The binder covers a largely hydrophobic surface on a DUF2922 domain-containing protein from Clostridium, made of one face of a helix, a short stretch of strand and the adjoining loops.

Target sequence: MSKTLKLKFSNASGKNVSINIPNISDAVTSDQVKLLTSDIISKAIFTSQGGSLKKVISADLVENKTTNLLQ

Starting minibinder, 91 residues: SEEEELERAVAELMRKIDEGIKKGAGYLLLLGQLVEDKAREAERKRDLRLIRKIRRFIKRATALAEDPEPSDEEIRRIFREAQRLAEEAEQ

Computed backbone of the complex, before any changes:
Amino acid sequence: MSKTLKLKFSNASGKNVSINIPNISDAVTSDQVKLLTSDIISKAIFTSQGGSLKKVISADLVENKTTNLLQ
Amino acid sequence: SEEEELERAVAELMRKIDEGIKKGAGYLLLLGQLVEDKAREAERKRDLRLIRKIRRFIKRATALAEDPEPSDEEIRRIFREAQRLAEEAEQ
């Protein structure tokens, strides 16, 4: 079972920018995600056409399930 | 083999990343996932040229993960390098 960490930020222009991280560990914690998103903003790891990222809008862990229906 | 050396390099990097995350380096969470994803892709494709490039990148990433106080510019540089690697893998 795999999970995707879906991050959404607002940029200096007020537009949303999404960053998706596939195959995130099940052991990831809320505190680690907060540190990651804080680092992304404070260290300017990513930029956008609408300017620097300013705020975290959301951080969602989306679970992907595959069920074999031919059993 | 090149694939075996890649697997060893990834394992060593992940150990250093885990240590850094425990010390509050949140960006290492992203770096680790990027490396694992690209290493798996290169092994699936059996792309030896890409494998060698990823191994060289892992050496630089491991040095960053071992650095207790890397500058913001060093961190941005490693992620720009990771992005270039990802773009080459899609070619």

The binder faces this surface with its second and fourth helices. At the start of helix 2, the backbone of G26 and Y27 hydrogen-bonds to target D39, while L29, L30 and Q33 cover nonpolar side chains. Helix 4 lays D72, I75, R76 and F79 along target K43, A44 and I45. All structures and outcomes here are model predictions, untested by experiment. Each design is made by editing the incumbent, the best binder so far.

## Design 1: position 72

Binding is examined for D72->E, and the prediction is a loss relative to the incumbent. The aspartate on helix 4 forms a salt bridge with target K43. Glutamate still rests against that lysine but loses the bridge, and binder L29 slips off target V28. The charge is unchanged, so the extra methylene probably misplaces the carboxylate.

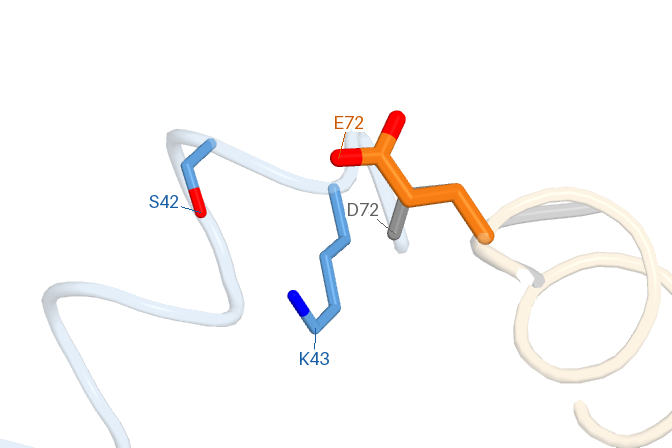
D72->E beside target S42 and K43, with the old side chain gray, the new one orange and target residues blue. Only one of the repeated predictions is pictured each time, with dashes for its possible hydrogen bonds; the text follows the consensus of the predictions, so the two can differ.

## Design 2: position 72 again

D72->Y, compared with the incumbent, produces much looser predicted binding. The model finds no reliable placement for the binder. Tyrosine cannot form the salt bridge to target K43, and its ring may also be too bulky here.

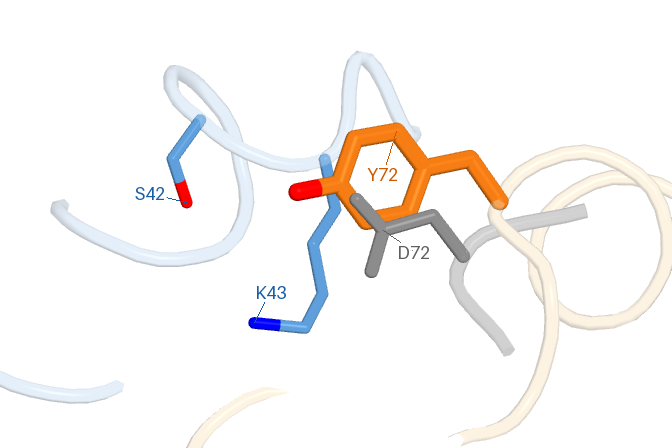
D72->Y beside target S42 and K43.

## Design 3: position 38

Relative to the incumbent, K38->A strengthens the modelled association and is carried forward. Neither side chain at this helix 2 position touches the target consistently, so the contacts do not explain the gain. Alanine's preference for helices may contribute.

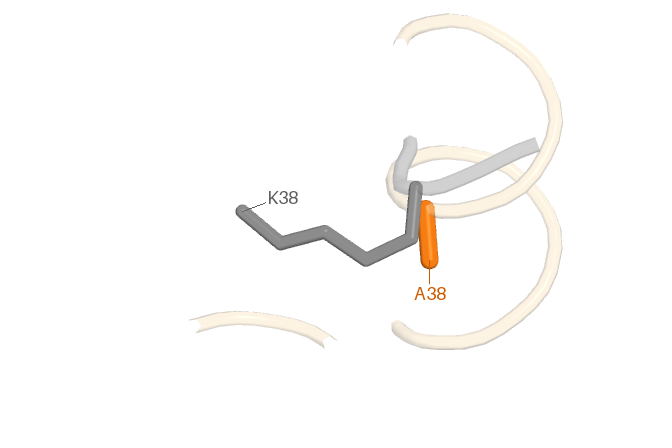
K38->A, with no target residue near enough to draw.

## Design 4: positions 24, 26, 27 and 79

For the variant with G24->F, G26->V, Y27->H and F79->V, the computed result is a large loss in binding against the incumbent. The binder sits differently, with F24, V26 and H27 spread over target Q32, L35 and L36. H27 hydrogen-bonds to target D39, but the backbone bonds to that aspartate are gone, and V79 hardly reaches target I45. Side chains in place of the glycines may prevent the original close approach.

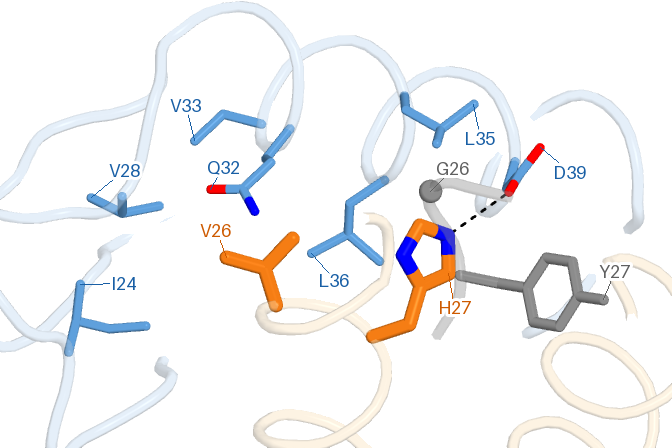
Y27->H and G26->V near target Q32, L35, L36 and D39.

## Design 5: positions 29, 38, 72 and 79

Together, L29->F, A38->I, D72->P and F79->M produce far looser predicted binding than the incumbent. No dependable complex emerges. Phenylalanine may crowd the site where L29 meets target I24, V28 and L36, and proline cannot pair with target K43, but the individual effects cannot be separated.

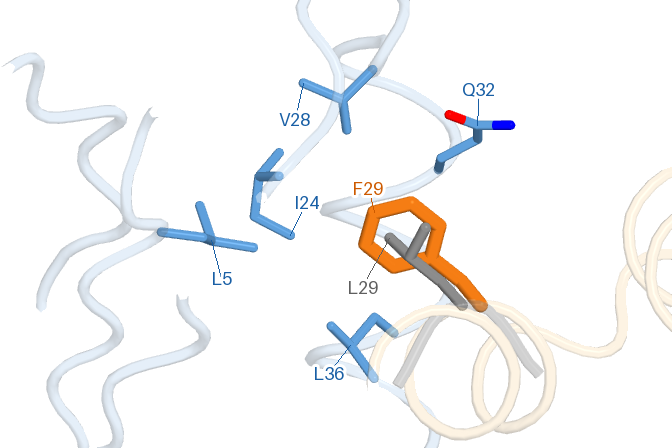
L29->F among target I24, V28, Q32 and L36.

## Design 6: positions 37, 38, 65 and 79

Relative to the incumbent, D37->N, A38->T, A65->V and F79->A leave the modelled association about the same and are not kept. N37 only grazes target P22 and N23, as the aspartate does, and binder positions 38 and 65 stay off the interface. A79 and I75 give up their packing on target I45, while binder R80 gains hydrogen bonds to the backbone of target A44 and I45. The polar gains may offset the lost packing.

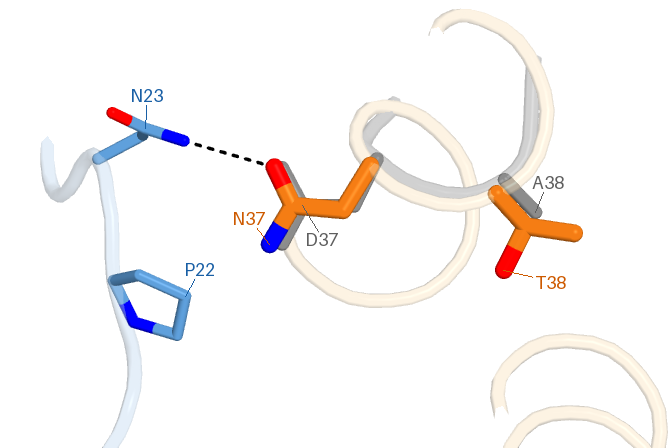
D37->N and A38->T with target P22 and N23.

## Design 7: positions 26, 27, 72 and 79

Binding is next examined for G26->K, Y27->N, D72->E and F79->M, and the prediction is a large loss against the incumbent. The binder's placement is uncertain. D72->E is already unfavorable alone, and the edits at 26 and 27 plausibly disturb the approach to target D39 as well.

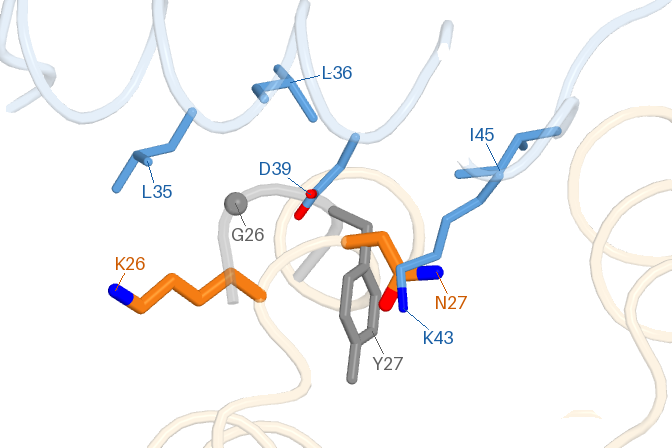
Y27->N and G26->K near target L35, D39 and K43.

## Design 8: positions 34, 37, 69 and 79

L34->Y, D37->N, E69->D and F79->I, compared with the incumbent, produce tighter predicted binding, and all are carried forward. N37 now hydrogen-bonds to the backbone of target P22, whose carbonyl can accept a bond from an amide but not from a charged carboxylate. I79 preserves the packing on target I45, Y34 brushes target F46, and D69, in a loop, makes no lasting contact. Binder L30 also picks up target L36, while L29 loses target I24. N37 lacks its new bond in design 6, so context seems to matter, and no single edit can take the credit.

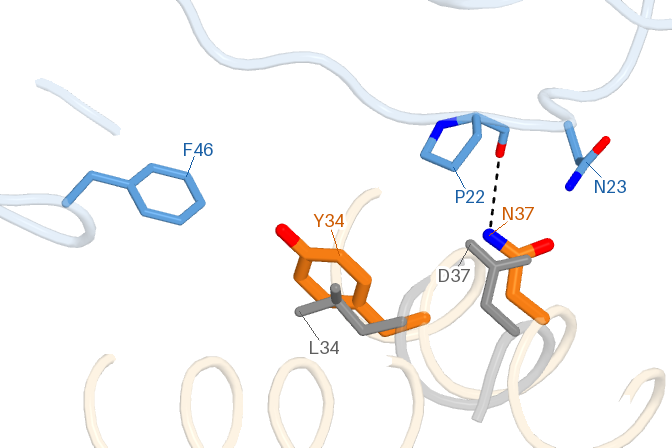
D37->N and L34->Y with target P22, N23 and F46.

## Design 9: positions 25, 29, 30 and 76

Relative to the incumbent, A25->E, L29->F, L30->S and R76->M greatly weaken the computed association. The model cannot settle on a complex. Serine is probably too small and polar to replace L30 against target I21, L36 and F46, and methionine lacks arginine's means of bonding to the backbone of target K43.

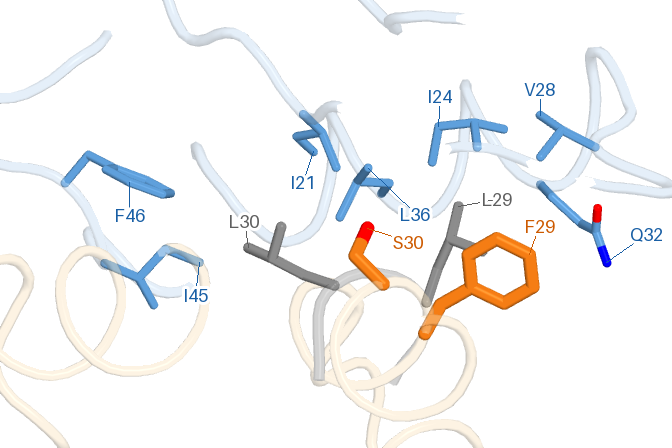
L29->F and L30->S among target I21, V28, L36 and F46.

## Design 10: position 27

For Y27->N alone, the predicted result is a large loss in binding relative to the incumbent. Asparagine keeps the backbone hydrogen bond to target D39 and even adds a bond to that residue. However, the tyrosine's packing against target K43 disappears, and binder I75 leaves target I45. The ring's broad surface appears to be worth more than extra hydrogen bonding, perhaps because water competes for such bonds.

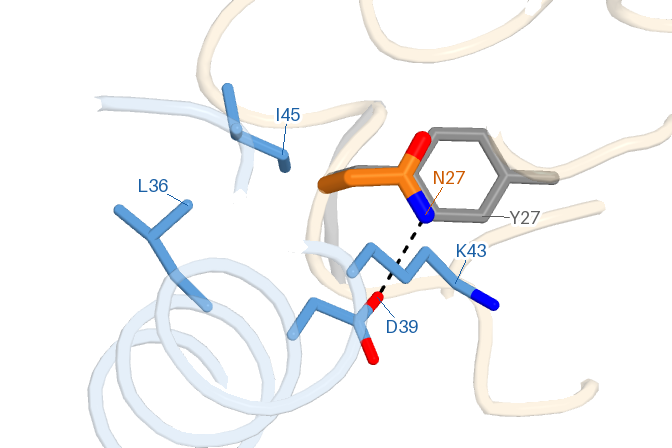
Y27->N near target D39, K43 and I45.

## Design 11: positions 26 and 76

G26->K with R76->W produces much looser modelled binding than the incumbent. There is no trustworthy structure to read. Lysine adds bulk where the binder's backbone meets target D39, and tryptophan is unlikely to reproduce the arginine's reach to the backbone of target K43. Either could be responsible.

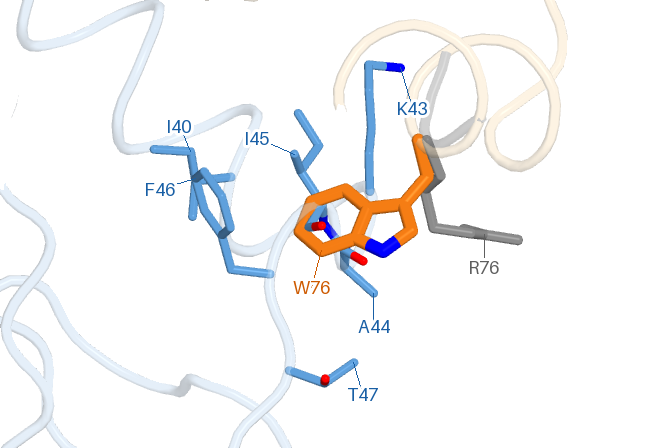
R76->W, overlaid on the earlier design's pose, near target K43, A44 and I45.

## Design 12: positions 26, 37, 72 and 80

Against the incumbent, G26->Q, N37->Q, D72->E and R80->L sharply weaken the predicted association. Q26 keeps its backbone bond to target D39 and touches target L35, but binder I21 and L29 lift off target Q32. Also lost are the salt bridge to target K43 and the bonds to the target backbone at P22, A44 and I45. New nonpolar contacts, including L80 on target F46, apparently do not compensate.

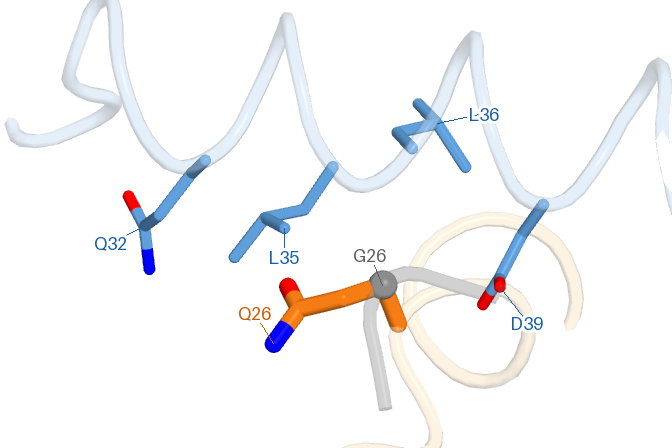
G26->Q near target Q32, L35, L36 and D39.

## Design 13: positions 30, 72, 75 and 83

With L30->R, D72->N, I75->V and Q83->F, computed binding shows a large loss relative to the incumbent. The binder has no well-defined position. Arginine would bring a charge into the hydrophobic patch of target I21, L36 and F46, while N72 removes the charge that pairs with target K43. Both are plausible costs.

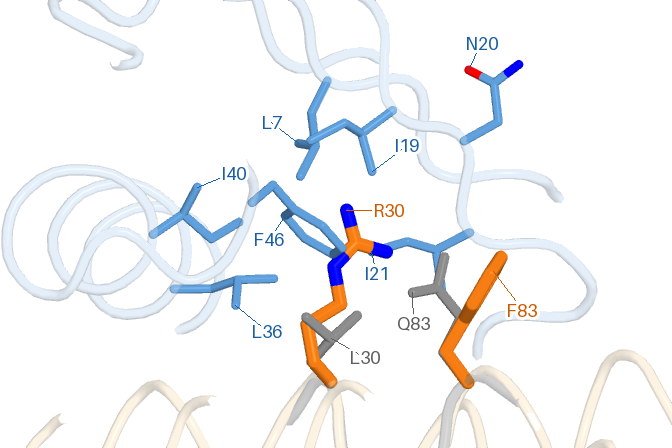
L30->R and Q83->F, overlaid on the earlier design's pose, near target I21, L36 and F46.

## Design 14: positions 25, 37, 79 and 80

A25->R, N37->Q, I79->W and R80->F, compared with the incumbent, give far looser predicted binding. W79 spans target I45 and F46, but Q37 and F80 lose steady contact, and R25 merely skims target D39. The missing hydrogen bonds to the target backbone may outweigh whatever the larger ring adds.

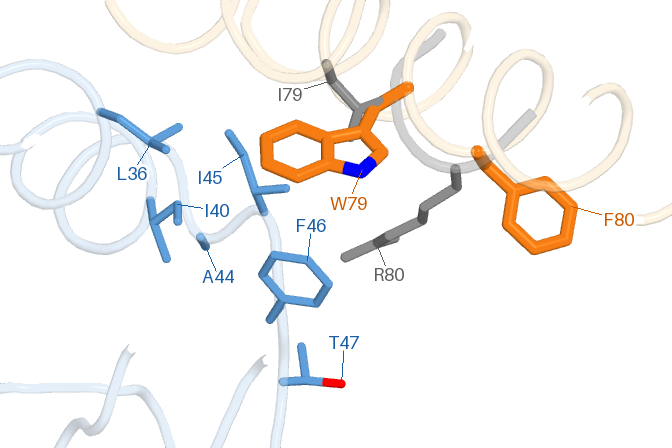
I79->W and R80->F near target A44, I45 and F46.

## Design 15: positions 26, 33, 72 and 80

Relative to the incumbent, G26->Q, Q33->H, D72->E and R80->I greatly weaken the modelled association. Q33 lies on target I21 and I24 and bonds to the backbone of target N23. Histidine keeps target I21 but bonds to target P22 instead, and binder N37 loses its own bond there. As in design 12, helix 4 forfeits its salt bridge and the R80 hydrogen bonds, so the histidine need not be the cause.

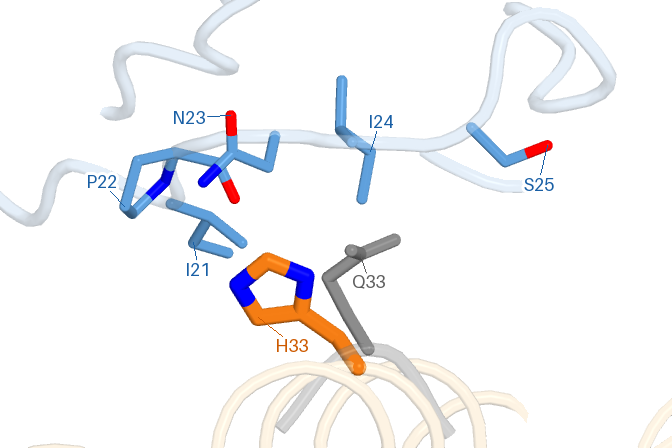
Q33->H beside target I21, P22, N23 and I24.

## Design 16: positions 33 and 76

Binding is examined for Q33->M with R76->V, and the prediction is a loss against the incumbent. M33 still touches target I21 and V76 touches target I45, but neither side chain can supply the former hydrogen bonds to the backbone of target N23 and K43. Packing on target I24 and A44 goes too, suggesting that both reach and polar tips are useful here.

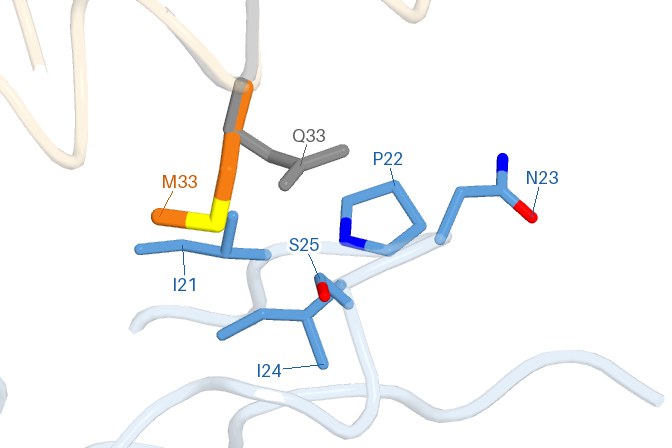
Q33->M beside target I21, N23 and I24.

## Design 17: positions 25, 30, 37 and 76

A25->L, L30->R, N37->Q and R76->V produce much looser computed binding than the incumbent. As in the other designs that replace L30, no convincing complex forms. A charge against target I21, L36 and F46 is a likely problem, though the edits at 37 and 76 also put bonds to the target backbone at risk.

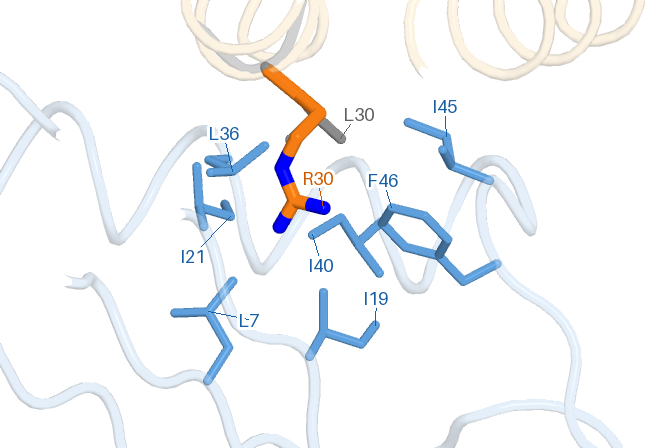
L30->R, overlaid on the earlier design's pose, among target I21, L36, I40 and F46.

## Design 18: position 83

Relative to the incumbent, Q83->L leaves the predicted association essentially unchanged and is not kept. Either side chain on helix 4 only brushes target F46, so the position seems too peripheral for leucine to help. Binder L30 gains contact with target I40, without evident benefit.

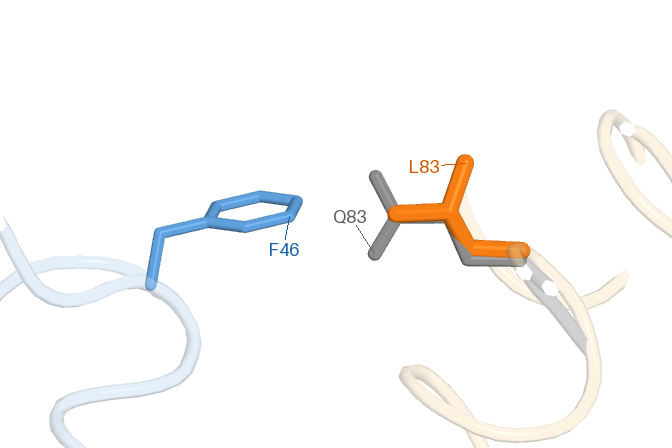
Q83->L near target F46.

## Design 19: positions 17 and 86

For I17->V with A86->M, the modelled result is a gain in binding over the incumbent, and both edits are kept. Methionine reaches from late in helix 4 to the ring of target P22, where alanine makes no steady contact. This added nonpolar packing is the likelier explanation, although V17, in helix 1 and off the interface, could act through the binder's fold.

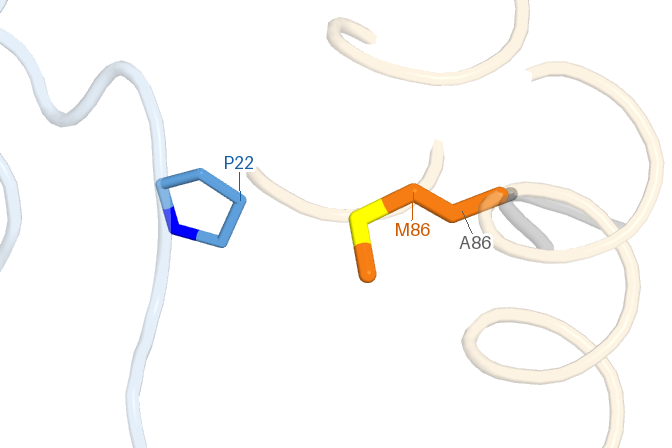
A86->M beside target P22.

## What the target wants

Design 19 is the best overall, with far better predicted binding than the start. It carries I17->V, L34->Y, D37->N, K38->A, E69->D, F79->I and A86->M.

Final sequence: SEEEELERAVAELMRKVDEGIKKGAGYLLLLGQYVENAAREAERKRDLRLIRKIRRFIKRATALAEDPDPSDEEIRRIIREAQRLMEEAEQ

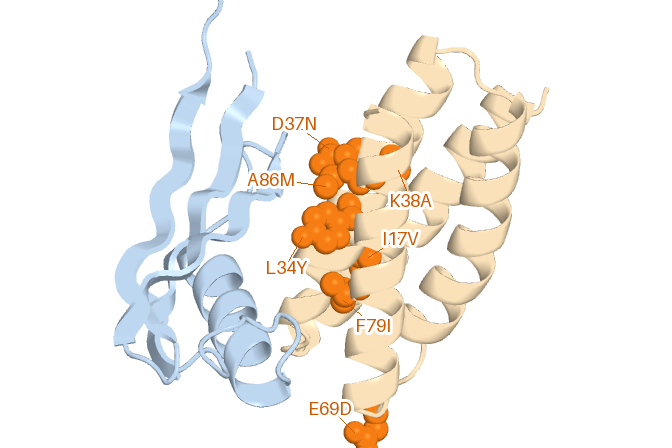
The final complex, with the target pale blue, the binder pale orange and side chains that differ from the start as orange spheres.

The predictions favor a hydrophobic center, with binder leucines 29 and 30 over target I21, V28, L36 and F46, and isoleucines 75 and 79 on target I45. Position 79 appears fairly tolerant, and methionine at 86 extends the packing to target P22. Along the target helix, they favor glycine at 26 and tyrosine at 27, whose backbones meet target D39, and aspartate at 72 paired with target K43. Single edits support Y27 and D72 most directly, along with A38 off the interface.

Around that center, the favored side chains hydrogen-bond to the target's backbone: Q33 and N37 by the strand, and R76 and R80 at the end of the helix and the following loop. The predictions argue against lengthening D72 or exchanging the Y27 ring for a small amide. With less certainty, since these edits come in groups, they also argue against bulk at 26, polar or charged residues at 30, and trading the bonds to the target backbone for more hydrophobic surface.